Scientist: The target is the uncharacterized Saccharomyces cerevisiae protein YDL144C: MSRILVIGAGGVGVITALSLWLKKESDVSLVVRSDYDRVLKHGYTIESCDYGRLEGWRPHHIYSSVEDAASAADNQGYNYIVVTTKNIIDGPVNSRVSNIIRPVLEKNKELHGPQLTTHILLVQNGIDIEKEIWAEFPREQYRYTVLSGIQLIGSTKIGSGHISQVGQDHLSCGAFDPQDAAAIQAANDFVRMYSNEGQNFVEFDPRVRYSRWKKLLYNAAINTSTALVGLDVPRCLEFGVNKKSTEIEVFHPAMREIIAIAASEGIIIEEEFITMFTEITRKKVFKPSMCVDCEKGQLMELEVILGNPIRIAKRNGVATPTLSILYNLLVLVQAKLKERKGLLKFDEKTATLVDE

The starting nanobody, numbered sequentially, is: EVQLVESGGGLVKPGGSLRLSCAASGFTFSDYAAAWFRQAPGKEREFVSAISSGGRTVYADSVKGRFTISRDNAKNSLYLQMNSLRAEDTAVYYCAAKTPKPYKWGQYDYWGQGTLVTVSS

This is the structural model for those sequences.
Amino acid sequence: MSRILVIGAGGVGVITALSLWLKKESDVSLVVRSDYDRVLKHGYTIESCDYGRLEGWRPHHIYSSVEDAASAADNQGYNYIVVTTKNIIDGPVNSRVSNIIRPVLEKNKELHGPQLTTHILLVQNGIDIEKEIWAEFPREQYRYTVLSGIQLIGSTKIGSGHISQVGQDHLSCGAFDPQDAAAIQAANDFVRMYSNEGQNFVEFDPRVRYSRWKKLLYNAAINTSTALVGLDVPRCLEFGVNKKSTEIEVFHPAMREIIAIAASEGIIIEEEFITMFTEITRKKVFKPSMCVDCEKGQLMELEVILGNPIRIAKRNGVATPTLSILYNLLVLVQAKLKERKGLLKFDEKTATLVDE
Amino acid sequence: EVQLVESGGGLVKPGGSLRLSCAASGFTFSDYAAAWFRQAPGKEREFVSAISSGGRTVYADSVKGRFTISRDNAKNSLYLQMNSLRAEDTAVYYCAAKTPKPYKWGQYDYWGQGTLVTVSS
């Protein structure tokens, strides 16, 4: 029975833990930060289009921190670490994925040395998200694989201990290194453990980089634009000049720039996906995740969604006029969010940032 | 040994046309994605166009509508038809090929030596 630690208890993380728990093939632990006391006492209330309604639900174990999960007296080492947190590489250092997972990797190594390979599944948006893991954990010292989870799900924490899932769970899981046989096997095993007899859709992804660049068409064009203006997708489309300017002058050009950047890295995405991604949420009155994060006063995944592709474009000589405008305006929005959180200080007497 | 050899560069007047060729050897070219890049004097190398093993194409905005990438797998060759040439198209043009399998490395694996295209009155 695989021991799985899910890190992040937002809408995605809780449904991930629930799906694994329902399959009854895994020992499921969840790190529940702000909601820990309520979930310990009352469990979760979950309203799921896939799994029905649950009251008072808990996975097998809950912890208030990753450190507590790692130091638990009955911890026999985790086979999988599933990271569902936002990847804010321009945020606080303790929010970096490498720092978040380090206590578990160190404990696994202490308990098992080289006999346990830890499978790190990143269920996060963006591209180049695996590079931090490879840089921070030398293969000489740690036994691990890095897996990609691309999740399309409409799941939201609507209150303390309350999860509402209105969009069916679609998960694609694969290995970041397609030459790593252990990673490929671990991804296939995860697909099996996550699958719930047609209640969800989960598949092995043999082309992780292609899939992430393809999803970036939506994230880099639509998540970013909606976050900037605070509107859902239907409103962005209907409020445009002649009900057309948003898609013609913003969404489509941004998506074409992503396609060109991907091609400059050898990844060819069909232009038909521009239309597909423009249309899939045209009639769905909801705000994409970046817009929701911004409205909640939470930092955005700006660098992995826009910063990283723009840096690749610069290296490869690909013009990004649309993406660059979106990025630079969202840098200001991110700074505003950081200021409100006390992560930046502006001295109004001198009109300068306070060095710290 | 893998080789990519460009040819067809030269001097051409603005508005003119050139066709670049790239001969591939030492690998199964039909399995590879291929691309053209260019580098003007004193500037960084920039992406021009790519073609998948299956024939799907992508162009940089600066060349879309003027340049056409194509391949002939029977001849292990990649081509770039350049029409309506402009002074800013002056550069050394490089042929590149990418292994057919996704890698964590992400970059084109093989590069040619380049062929000079000069667009001048």

Colleague: All structures and binding changes here are computed predictions, not measurements.

Scientist: The first candidate is S52T/P102T/Y108W. Binder S52 rests against target I268, P102 grazes target P178, and Y108 hydrogen-bonds to target A263's backbone. Does binding go down?

Colleague: Yes, predicted binding drops sharply, so the starting design remains the incumbent. No reliable bound arrangement emerges, and no single edit can be blamed.

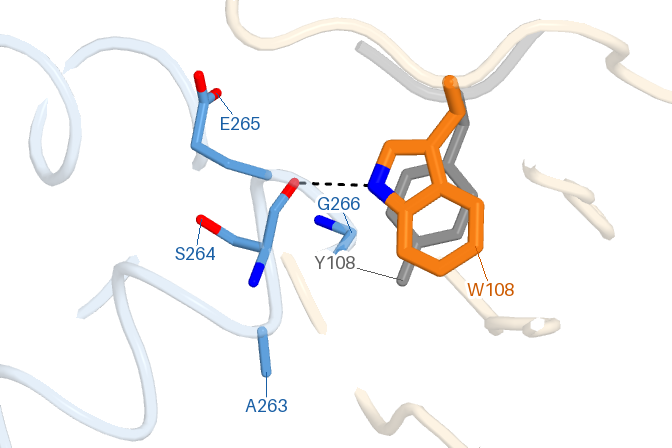
Y108W near target A263, S264, E265 and G266, with the old side chain gray, the new orange and target residues blue. Throughout, dashed lines are the polar contacts of just the one model drawn; a bond that most other predictions lack is treated as absent in the text.

Scientist: In the binder's CDR3 loop, K104 contacts target W134, and G106 skims target E265 and G266. Does K104M/G106K gain or lose affinity?

Colleague: It loses a little predicted affinity and is dropped. M104 meets target R207, but binder D61 and K98 approach target E257 and R209, respectively. Those like charges may repel.

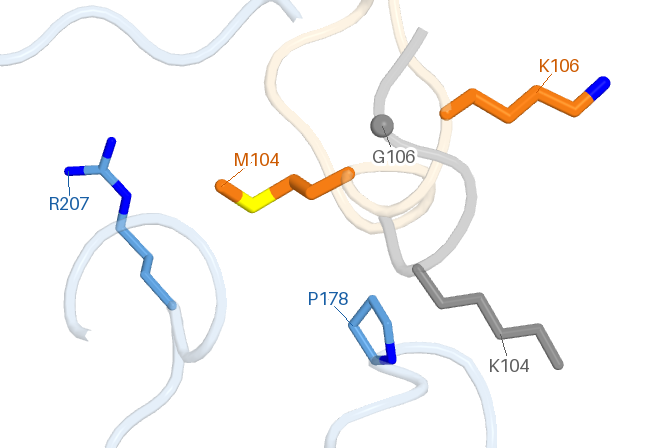
K104M/G106K near target P178 and R207, with the old binder overlaid on the new pose.

Scientist: Estimate what S52I alone does, replacing the CDR2 serine against target I268.

Colleague: It likely impairs binding severely, and the incumbent stays. Again, no dependable complex emerges. Threonine and isoleucine both branch near the backbone, so this spot may be too tight for them.

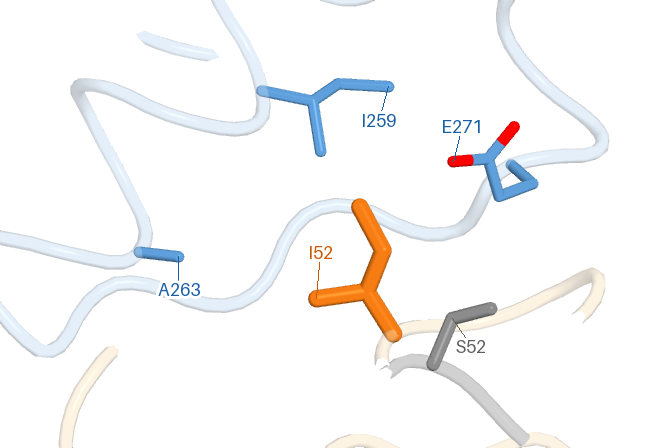
S52I near target I259, A263 and E271, with the old binder overlaid on the new pose.

Scientist: Binder P102 grazes target P178, Y103 contacts target Q179 and R209, and W105 has no steady partner. Is P102T/Y103W/W105Y likely to strengthen binding?

Colleague: Yes, by a large predicted margin, making it the incumbent. T102 and W103 make little contact, but Y105 settles against target E130, K131 and W134. Seating a ring on that patch plausibly helps, though the edits share the credit.

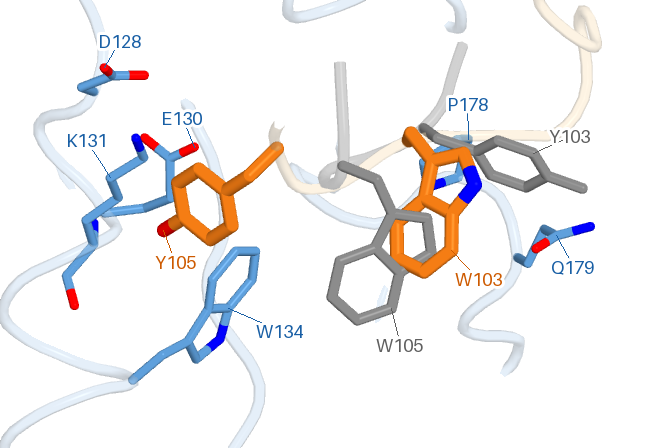
W105Y and Y103W near target E130, K131, W134 and P178.

Scientist: Where does W103Y/Y105W/Y108W stand? Binder W103 brushes target F176, P178 and R209, Y105 covers that patch, and Y108 hydrogen-bonds to the target backbone at A263 and G266.

Colleague: About level in predicted binding, so the incumbent stays. Y103 hydrogen-bonds to target E130, W105 retains target K131 and W134, and W108 bonds to target S264's backbone. These aromatics may simply do comparable jobs.

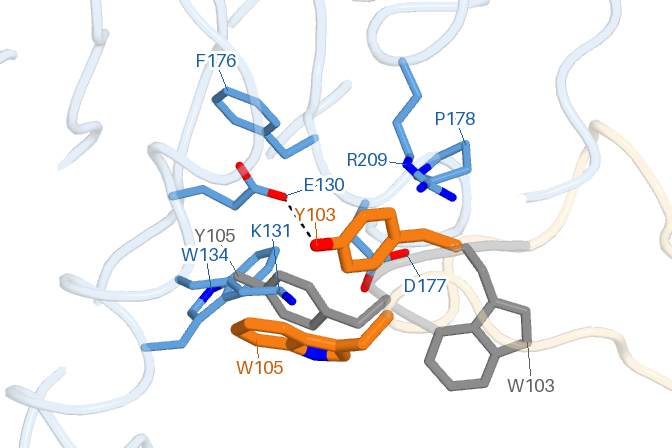
W103Y and Y105W near target E130, K131, W134, F176 and R209.

Scientist: Binder K104 only skims target R209, while Y108 has those backbone bonds. Would K104R/Y108W hurt binding?

Colleague: No, likely no real effect, and it isn't kept. R104 just reaches target Q179, and W108 bonds to target S264's backbone, apparently trading one anchor for another.

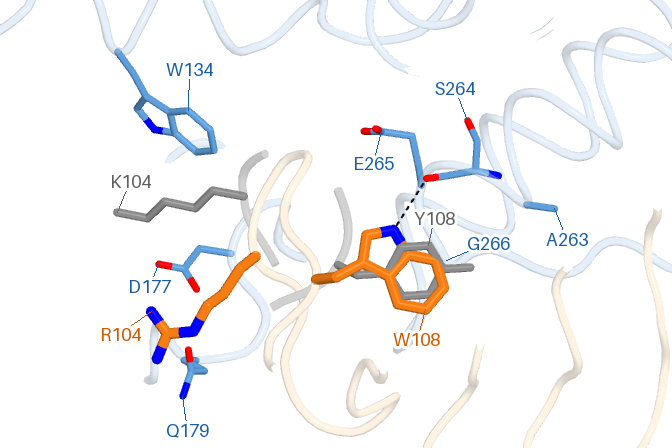
K104R/Y108W near target Q179, A263, S264 and G266.

Scientist: Binder A33, in CDR1, grazes target G266, G54 has no steady partner, and W103 lightly touches target F176, P178 and R209. After A33V/G54E/W103Y, does binding fall?

Colleague: No, predicted binding rises, and this becomes the incumbent. V33 nestles against target G266 and I268, E54 stays free, and Y103 hydrogen-bonds to target E130 while lying along target F176 through P178. Valine may fill a gap and the tyrosine hydroxyl add an anchor, but neither effect is isolated.

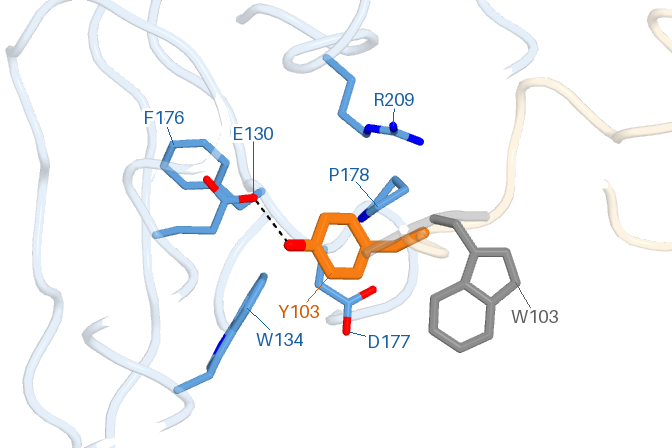
W103Y near target E130, F176, D177, P178 and R209.

Scientist: Binder Y105 now hydrogen-bonds to target E130 and leans on target K131 and W134. Does Y105I gain or lose affinity?

Colleague: It loses slightly in the predictions, so tyrosine stays. I105 holds no lasting contact, probably because it lacks the ring's reach and a hydrogen-bond donor. A new bond from binder Q107 to target N316 may soften the loss.

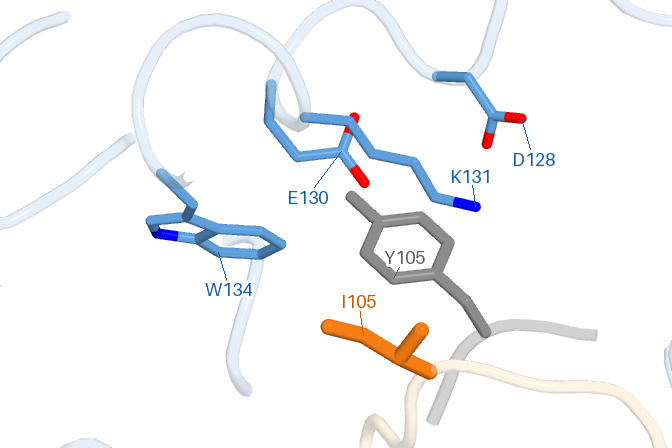
Y105I near target D128, E130, K131 and W134.

Scientist: Estimate the effect of E54G/K104R. Binder E54 has no stable contact, and K104's backbone hydrogen-bonds to target R209.

Colleague: It likely maintains binding, leaving the incumbent in place. G54 is also unengaged, and R104 keeps both the charge and the backbone bond, so these side-chain differences seem to matter little.

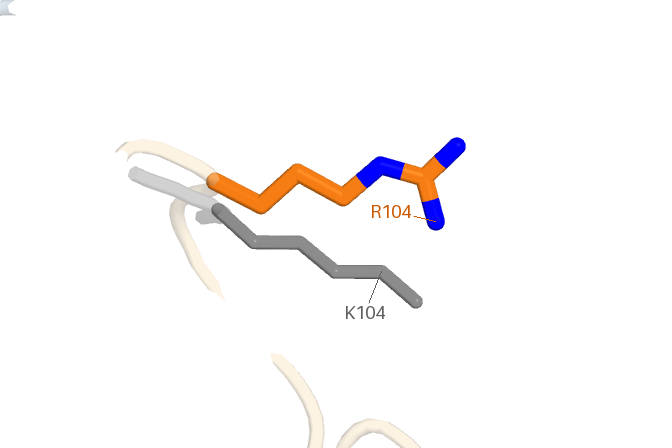
K104R, with no target residue close enough to draw.

Scientist: Is Y105W likely to strengthen binding, replacing the tyrosine on target E130, K131 and W134?

Colleague: No, it's predicted to be neutral and isn't adopted. W105 touches all three and still hydrogen-bonds to target E130. With the loop as it now stands, either donor-bearing ring seems adequate.

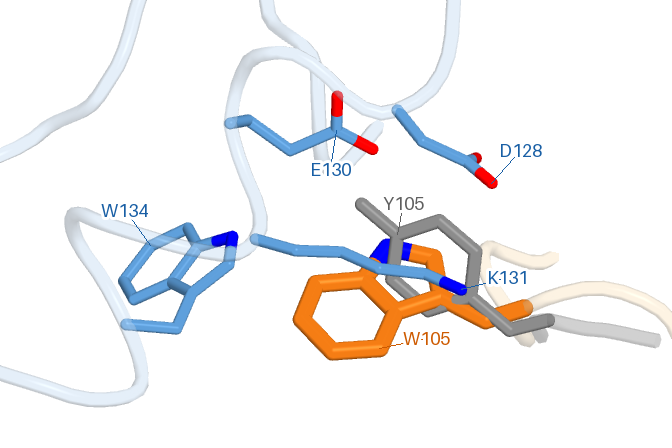
Y105W near target D128, E130, K131 and W134.

Scientist: Where does Y108W alone stand? The tyrosine lies on target S264 and G266, bonding to the target backbone at A263 and G266.

Colleague: Level with the incumbent in modelled binding, so nothing changes. W108 spans target S264 through G266 and bonds to S264's backbone. Broader packing may offset the lost tyrosine bonds.

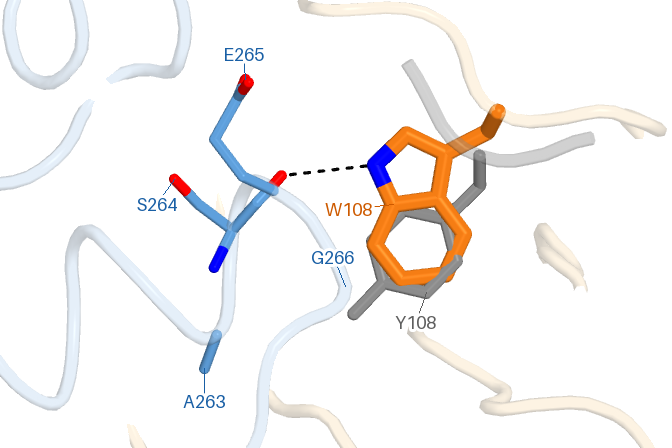
Y108W near target A263, S264, E265 and G266.

Scientist: Would K104R/G106H/Y108W hurt? Binder K104 and G106 bond through their backbones to target R209 and E265, respectively, and Y108 still holds target A263 and G266.

Colleague: No, it's predicted to help and becomes the incumbent. R104 disengages, W108 bonds to target S264's backbone, and H106 hydrogen-bonds to target D128 and E265 while contacting target I312. Histidine's polar ring suits those acids and may explain the gain, since the other two edits were neutral earlier, though no candidate tests it alone.

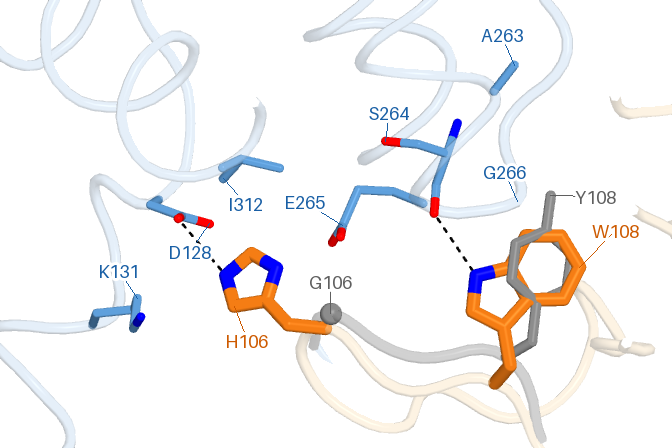
G106H and Y108W near target D128, S264, E265 and I312.

Scientist: Binder Y105 holds target E130 and K131, and H106 bridges target D128 and E265. Does binding go down with Y105Q/H106N?

Colleague: Yes, slightly, in the predictions, so the incumbent holds. Q105 only skims its patch, while N106 touches target E265 and R315 without histidine's hydrogen bonds. Polar amides apparently cannot fully replace the rings, though their separate costs are unknown.

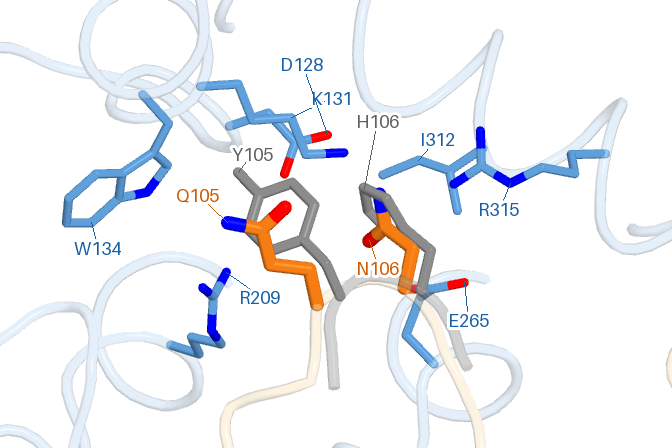
Y105Q/H106N near target D128, K131, E265 and R315.

Scientist: Binder T102 brushes target Q179, and Y105 sits on target E130 and K131. Does T102N/Y105R gain or lose affinity?

Colleague: It loses predicted affinity and is set aside. N102 has no steady partner, and R105 merely grazes target R209 instead of pairing with target E130. Losing the ring and adding positive charge near target K131 and R209 may hurt, though T102N could contribute.

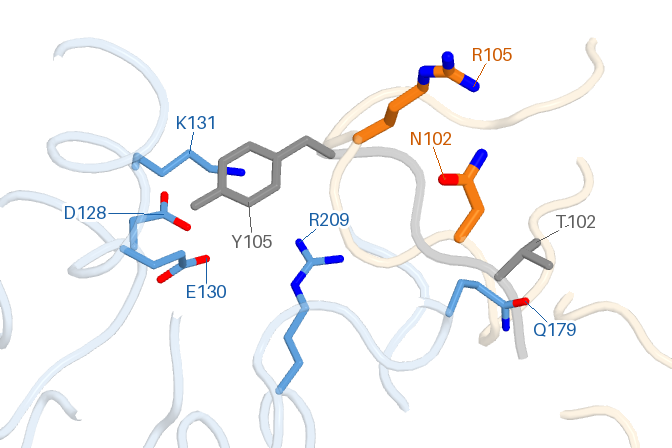
T102N/Y105R near target E130, K131, Q179 and R209.

Scientist: Which design is best overall?

Colleague: The incumbent carrying A33V/G54E/P102T/K104R/W105Y/G106H/Y108W, with Y103 restored. Its interface is confidently modelled, and its predicted binding is far better than at the start: EVQLVESGGGLVKPGGSLRLSCAASGFTFSDYVAAWFRQAPGKEREFVSAISSEGRTVYADSVKGRFTISRDNAKNSLYLQMNSLRAEDTAVYYCAAKTPKTYRYHQWDYWGQGTLVTVSS

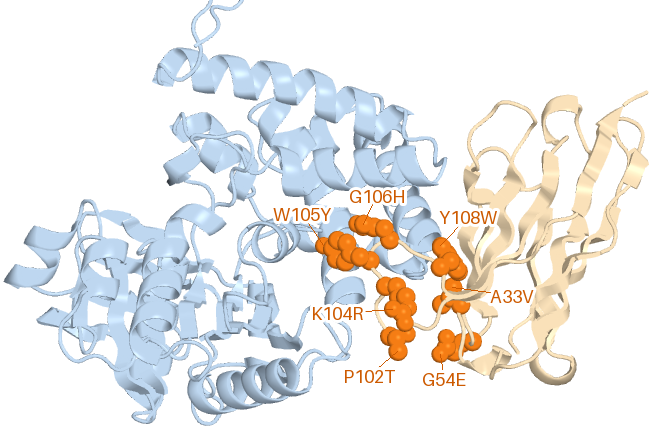
The final complex, with the target pale blue, the binder pale orange and side chains differing from the start as orange spheres.

Scientist: What does this target want from a binder?

Colleague: The predictions favor close packing around target A263 and I268, supplied by binder V33, F47, V58 and a small S52. Beside that, binder R56 pairs its positive charge with target E270 and E272.

In CDR3, they favor rings that can donate hydrogen bonds: tyrosine at 103 by target P178 and R209, tyrosine or tryptophan at 105 on target E130 and K131, and histidine at 106 between target D128 and E265. At 108, tyrosine or tryptophan suits the target backbone around S264. Binder positions 54 and 104 appear less demanding.

They disfavor branched side chains at binder position 52, losing the ring at 105 and, more tentatively, lysine or asparagine at 106.